# An antibody Fv against a glutaredoxin domain-containing protein

Target, a glutaredoxin domain-containing protein: MPKVTIYTTPTCVYCKMTKDFFKENNVTYEEKDVSVDAAARDEMVAKSNQMGVPVIDIDGELTIGFDKERILKLLNINK

Starting design, with VH and VL each numbered sequentially: VH: QVQLQQWGAGLLKPSETLSLTCGVYGESLSDHYWSWVRQPPGKRLEWIGEIKHGGSPLYHPSLKSRVTISLDMSKNQFSLNLTSVTAADTAVYFCARRDDDDGQWFDPWGQGTLVTVSS VL: DIQMTQSPSFVSASVGDRVTITCRASQGNNFGVAWYQQKPGKAPKLVIYANDNLESGVPSRFSGSGSGTEFTLTISSLQPEDFATYYCQHLVSLSSFGQGTKLEIK

All structures here were computed, not measured, so every effect on binding is a prediction.

## CDR-H2 and the VL loops

The first variant carried VH L58S, and its predicted affinity fell sharply. In the starting design, L58 of CDR-H2 lay against target R41 and M51. With serine, the complex could no longer be modelled reliably. A small polar side chain probably could not replace the nonpolar surface that leucine offered the methionine. The starting sequence remained the working design.

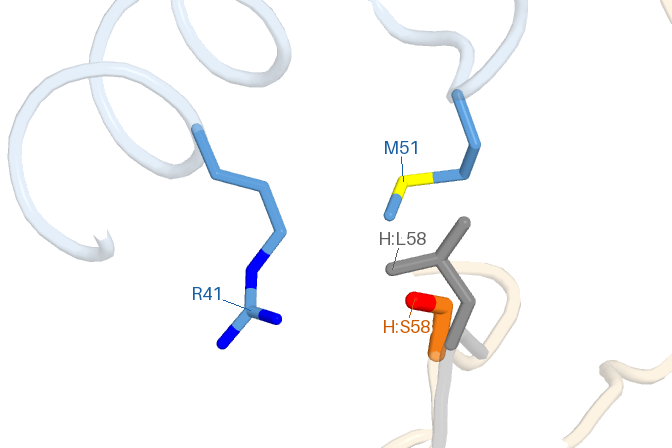
VH L58S overlaid on the earlier pose near target R41 and M51, with the old side chain gray, the new one orange and target residues blue. Dashes in these pictures mark polar contacts in a single prediction; the text goes by what most predictions agree on, which may be fewer bonds.

Between the working design and a variant with VH P57E and VL Q27W, the predicted better binder was the working design, by far. P57 had only grazed target R41, whereas Q27 hydrogen-bonded to the backbone of target L62 and I64 and rested on T63 and R70. The variant had no dependable pose. Losing an amide suited to the edge of a strand was a plausible cause, although P57E could also have contributed.

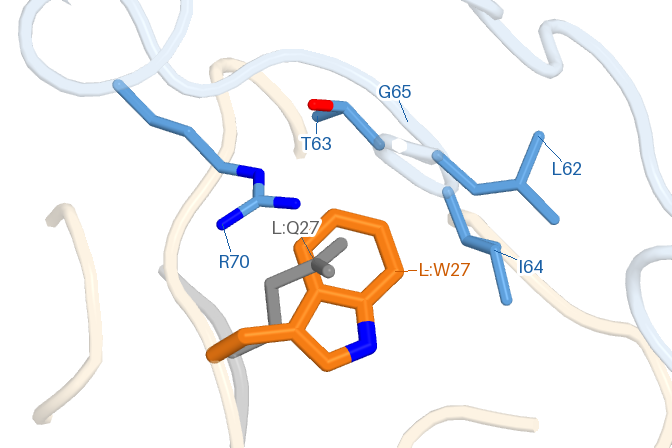
VL Q27W overlaid on the earlier pose, beside target L62, T63, I64 and R70.

After VH L58G and VL F31Y, the Fv was expected to bind more loosely. Glycine lost target R41 and hardly reached M51. F31 had contacted target Y14, M17, P54, G65 and F66, but tyrosine kept only Y14 and F66, perhaps because its hydroxyl fitted poorly in a nonpolar site. VH P61 also lost its packing on target M51, and VL L91 on target Y14. With both regions disturbed, neither mutation could be singled out.

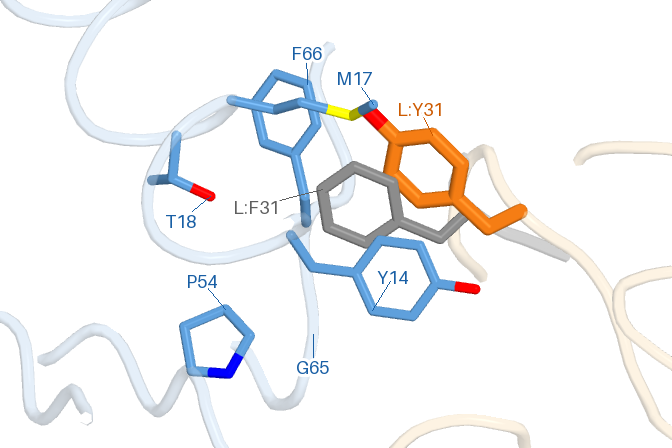
VL F31Y among target Y14, M17, P54, G65 and F66.

Pairing VL N30Y with VL V92I lowered the predicted affinity. N30 had lain against target F66 and hydrogen-bonded to the backbone of F66 and K68. V92, in CDR-L3, nestled among target G52, V53, P54, I64 and G65. The variant's placement was uncertain, but both residues had sat close to the target's main chain, where either larger replacement might have lacked room.

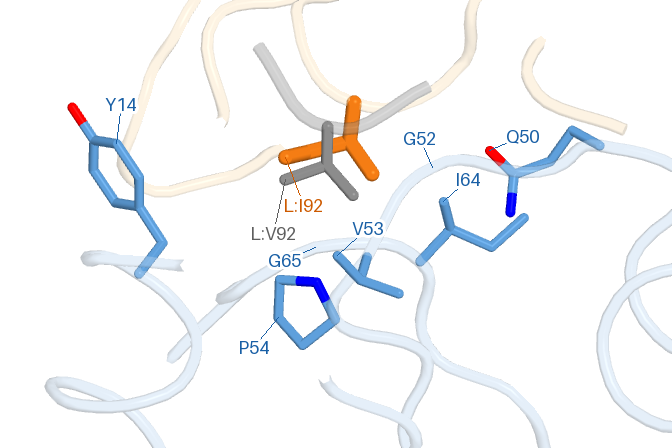
VL V92I with target G52, V53, P54, I64 and G65.

## The CDR-L1 glycine and the rim of the interface

Against the VL G28Q variant, the working design was predicted to be much the better binder. G28 only brushed target F66 and D67, yet glutamine left the model without a reliable pose. Glycine takes little space and allows backbone angles that other residues resist, so it may have shaped the loop between the hydrogen-bonding VL Q27 and N30.

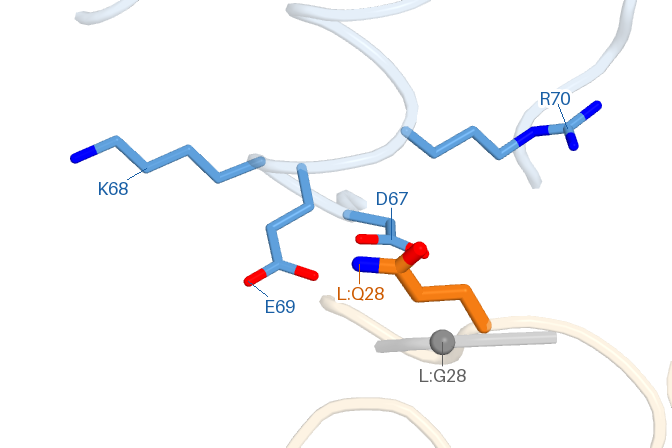
VL G28Q overlaid on the earlier pose, near target D67, K68, E69 and R70.

With VL G28D, the Fv was likewise expected to bind far more loosely, and again no pose could be trusted. Aspartate would have brought negative charge near target D67 and E69. Since neutral glutamine had also fared badly, however, the loss of glycine itself was the simpler explanation.

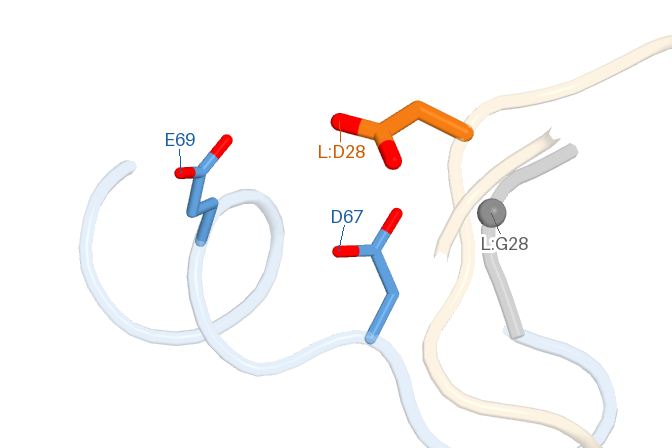
VL G28D overlaid on the earlier pose, near target D67 and E69.

Predicted affinity dropped steeply for VH D102L combined with VL G28W. D102, in CDR-H3, had made only a glancing contact with target V13, and the variant could not be placed with confidence. Putting the largest side chain at the sensitive glycine could have accounted for the whole loss, so little was learned about D102L.

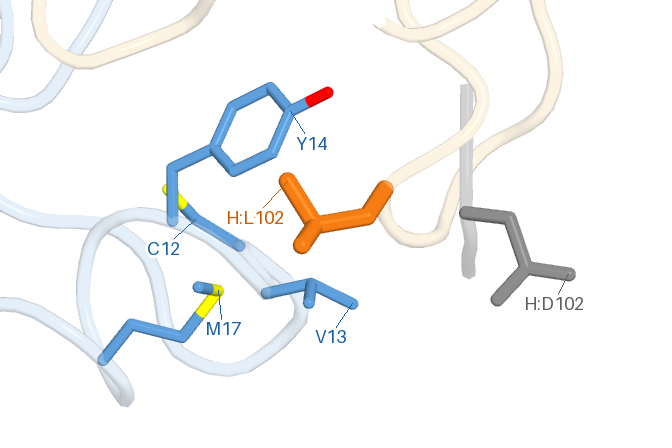
VH D102L overlaid on the earlier pose, near target C12, V13, Y14 and M17.

Comparing VH Y33F plus VH Y59R with the working design, the prediction favored neither. Y33 had skimmed target T11, and phenylalanine made no consistent contact. Position 59 stayed in faint contact with target M51 as either tyrosine or arginine. Both sites seemed peripheral, and the mutations were not kept.

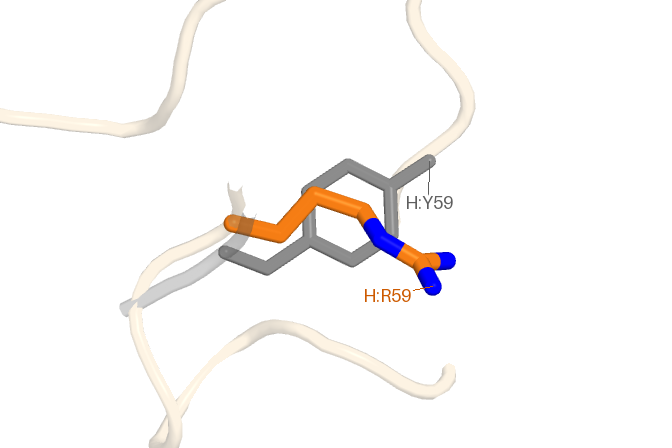
VH Y59R, with no target residue close enough to be drawn.

After VH D102N and VL L94I, binding was predicted to be much weaker. The original residues had only grazed the target, D102 at V13 and L94 at Q50, and the variant gave no reliable pose. Such light contacts did not explain so large a loss from two conservative mutations. A change in loop shape was one possibility.

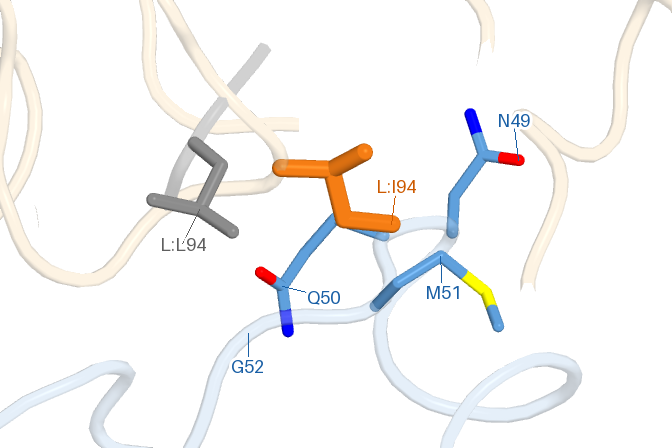
VL L94I overlaid on the earlier pose, beside target N49, Q50, M51 and G52.

## Around target T11, Y14 and F66

VL F31I on its own greatly reduced the predicted affinity. The phenylalanine had spanned target Y14, M17, P54, G65 and F66, and with isoleucine the binding mode became uncertain. Both side chains are hydrophobic, so shape probably mattered: a short, branched group could not cover the same surface as a flat ring.

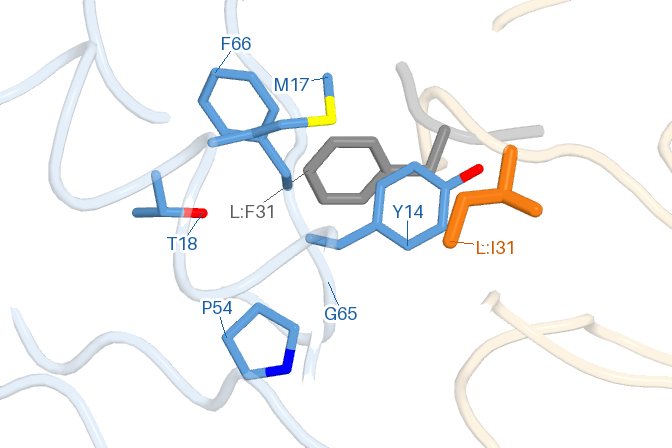
VL F31I among target Y14, M17, P54, G65 and F66.

Set against VH D100L, the working design was the better predicted binder by a wide margin. D100 had hydrogen-bonded to target T11 through its backbone, and the variant lacked a dependable pose. Leucine has the same backbone groups, so that contact alone did not explain the result. The aspartate may have helped hold CDR-H3 in shape.

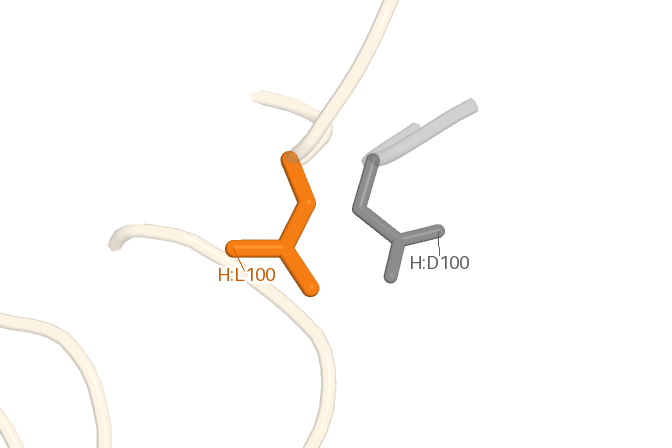
VH D100L, with no target residue near enough to be shown.

With VL N30D and VL L91I, the Fv was expected to bind more tightly. D30 preserved asparagine's packing on target F66 and its hydrogen bonds to the backbone of F66 and K68, although it placed a like charge near target D67. I91 lay against target Y14, as leucine had. No new favorable contact explained the gain, and neither mutation was tested alone. Both entered the working design.

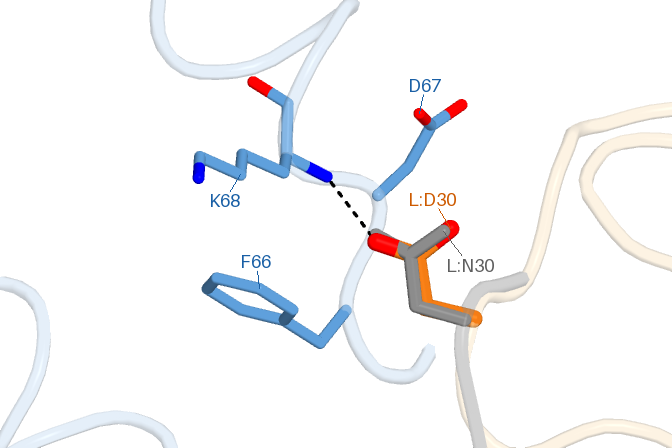
VL N30D beside target F66, D67 and K68.

VL G28N, made in this updated design, cut the predicted affinity sharply. The glycine's light touch on target F66 and D67 gave way to an unreliable pose. Asparagine often substitutes for glycine in tight turns, so this result suggested that the position needed glycine's small size or full flexibility.

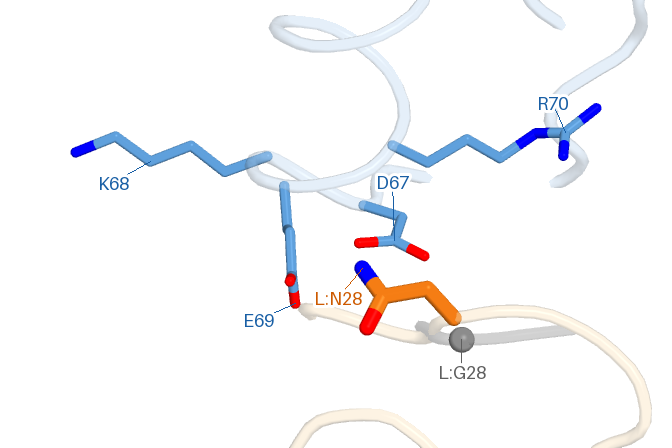
VL G28N overlaid on the earlier pose, near target D67, K68, E69 and R70.

Between the working design and a variant with VL F31Y and VL A50F, the prediction strongly favored the working design. A50, in CDR-L2, had just reached target Y14, which F31 also packed against. The variant had no trustworthy pose. Two enlarged side chains may have crowded that tyrosine, but their separate effects remained unknown.

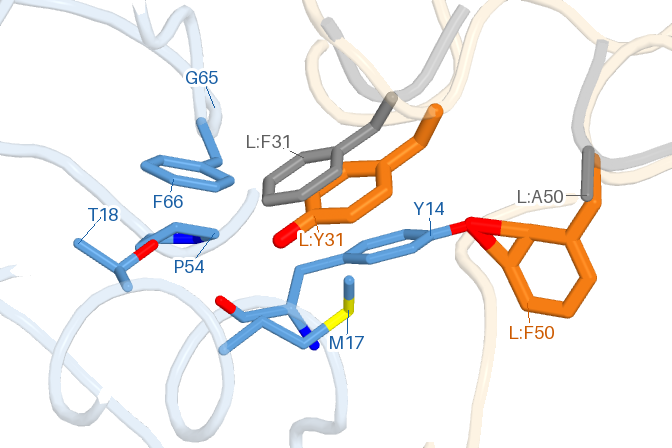
VL F31Y and VL A50F, with target Y14, M17, P54 and F66.

## CDR-L3, CDR-H3 and the target's Q50–V53 loop

After VL L94K, the Fv was expected to bind about as before. Leucine's faint contact with target Q50 was exchanged for equally faint ones with M51 and G52, while VH Q104 lost its packing on target Y14. The position apparently tolerated a long, charged side chain without benefiting from it, and leucine stayed.

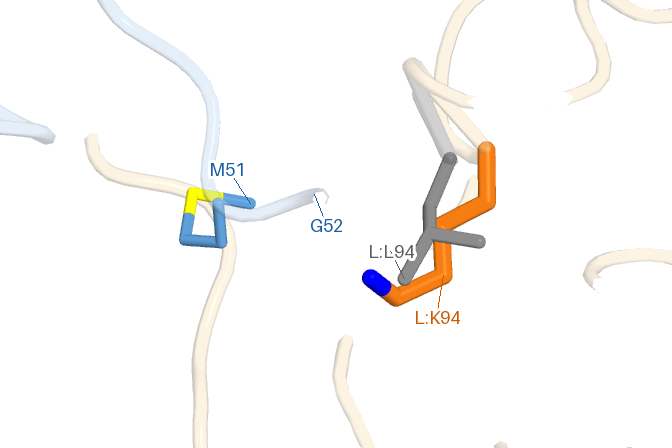
VL L94K near target M51 and G52.

Predicted affinity declined with VL H90F. In the working design, H90 only grazed target I64. Phenylalanine packed against it, and VL G28 gained a backbone hydrogen bond to target D67, so the contacts did not account for the decline. Histidine's polar ring may have supported the Fv's own loop structure. Added contact was evidently no guarantee of a better design.

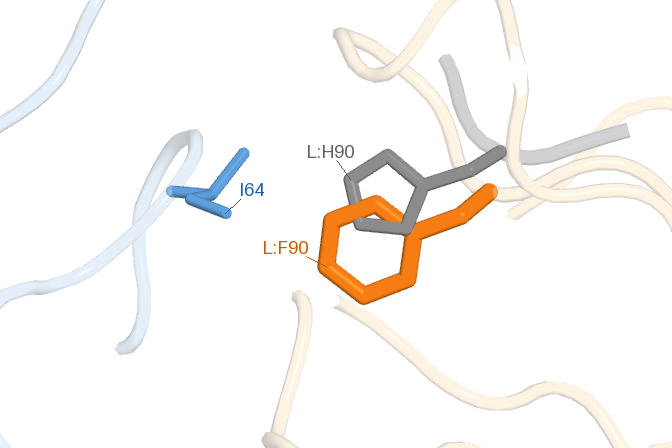
VL H90F beside target I64.

Of the working design and a variant with VH L58M and VH Q104Y, the variant was the better predicted binder. M58 kept the packing on target M51 but gave up R41, suggesting that M51 was the more important partner. Y104 lay against target Y14, as glutamine had, and added a hydrogen bond to the backbone of target V53. A ring that could both pack and reach a backbone group was an appealing explanation, though L58M might have shared the credit. Both mutations were carried forward.

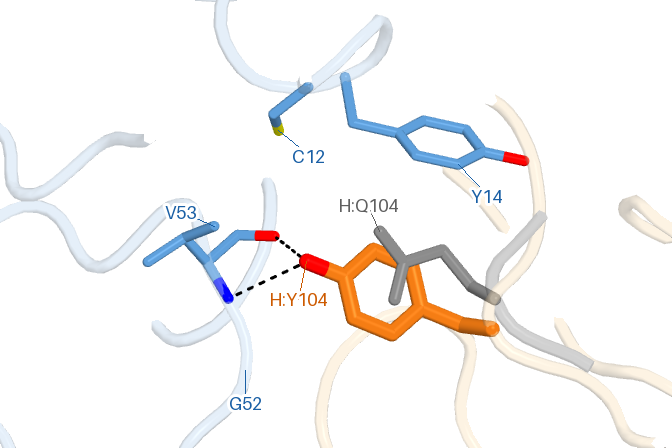
VH Q104Y with target C12, Y14, G52 and V53.

With VL L94Y, binding was predicted to tighten. Where leucine had merely brushed target Q50, tyrosine packed against M51 and G52. VL D1 also gained packing and a hydrogen bond with target N49. Glycine leaves its backbone exposed, and a flat ring probably covered this stretch better than lysine had. The mutation was kept.

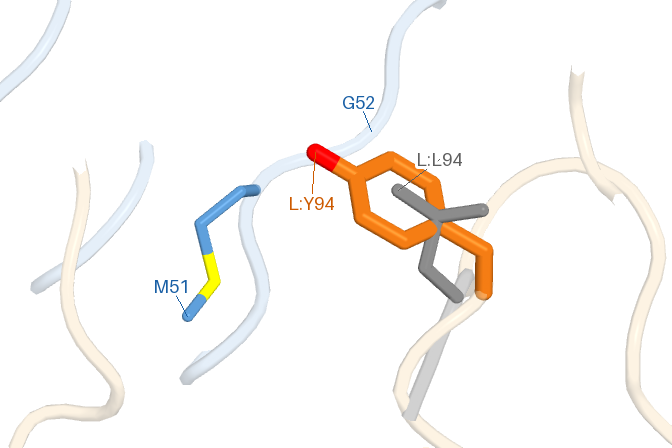
VL L94Y beside target M51 and G52.

## The assembled interface

The best design overall carried VH L58M and Q104Y with VL N30D, L91I and L94Y. It was predicted to bind far better than the starting design, and its interface was modelled with confidence.

Final design: VH: QVQLQQWGAGLLKPSETLSLTCGVYGESLSDHYWSWVRQPPGKRLEWIGEIKHGGSPMYHPSLKSRVTISLDMSKNQFSLNLTSVTAADTAVYFCARRDDDDGYWFDPWGQGTLVTVSS VL: DIQMTQSPSFVSASVGDRVTITCRASQGNDFGVAWYQQKPGKAPKLVIYANDNLESGVPSRFSGSGSGTEFTLTISSLQPEDFATYYCQHIVSYSSFGQGTKLEIK

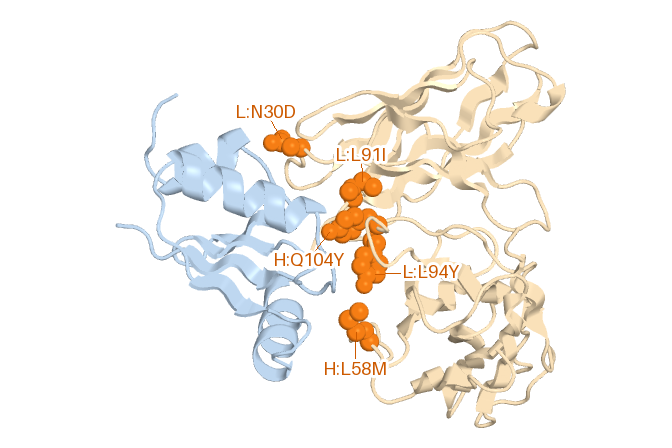
The whole final complex, with the target pale blue, the binder pale orange and side chains that differ from the start as orange spheres.

## What the target wanted from a binder

The predictions favored large side chains with ample nonpolar surface around target M51, supplied by VH W47, M58 and H60 and by VL Y94. Target Y14 was met by VH Y104, VL I91 and VL F31. Phenylalanine was the preferred residue at VL 31, where it also covered target G65 and F66, and compact VL V92 fitted between the target's G52–P54 loop and I64–G65.

The favored polar contacts went mostly to the target's backbone: VL D1 to S48, VL Q27 to L62 and I64, VL D30 to F66 and K68, and VH Y104 to V53. The models also favored keeping VL G28, VL H90 and VH D100, possibly for their effect on loop shape.

The clearest things to avoid, according to the predictions, were any side chain at VL 28, a small residue at VH 58, isoleucine at VL 31, phenylalanine at VL 90 and leucine at VH 100. Enlarging VL 27, 30, 50 or 92, adding a hydroxyl at VL 31 and replacing VH D102 also looked unfavorable, although those mutations were only tested in pairs.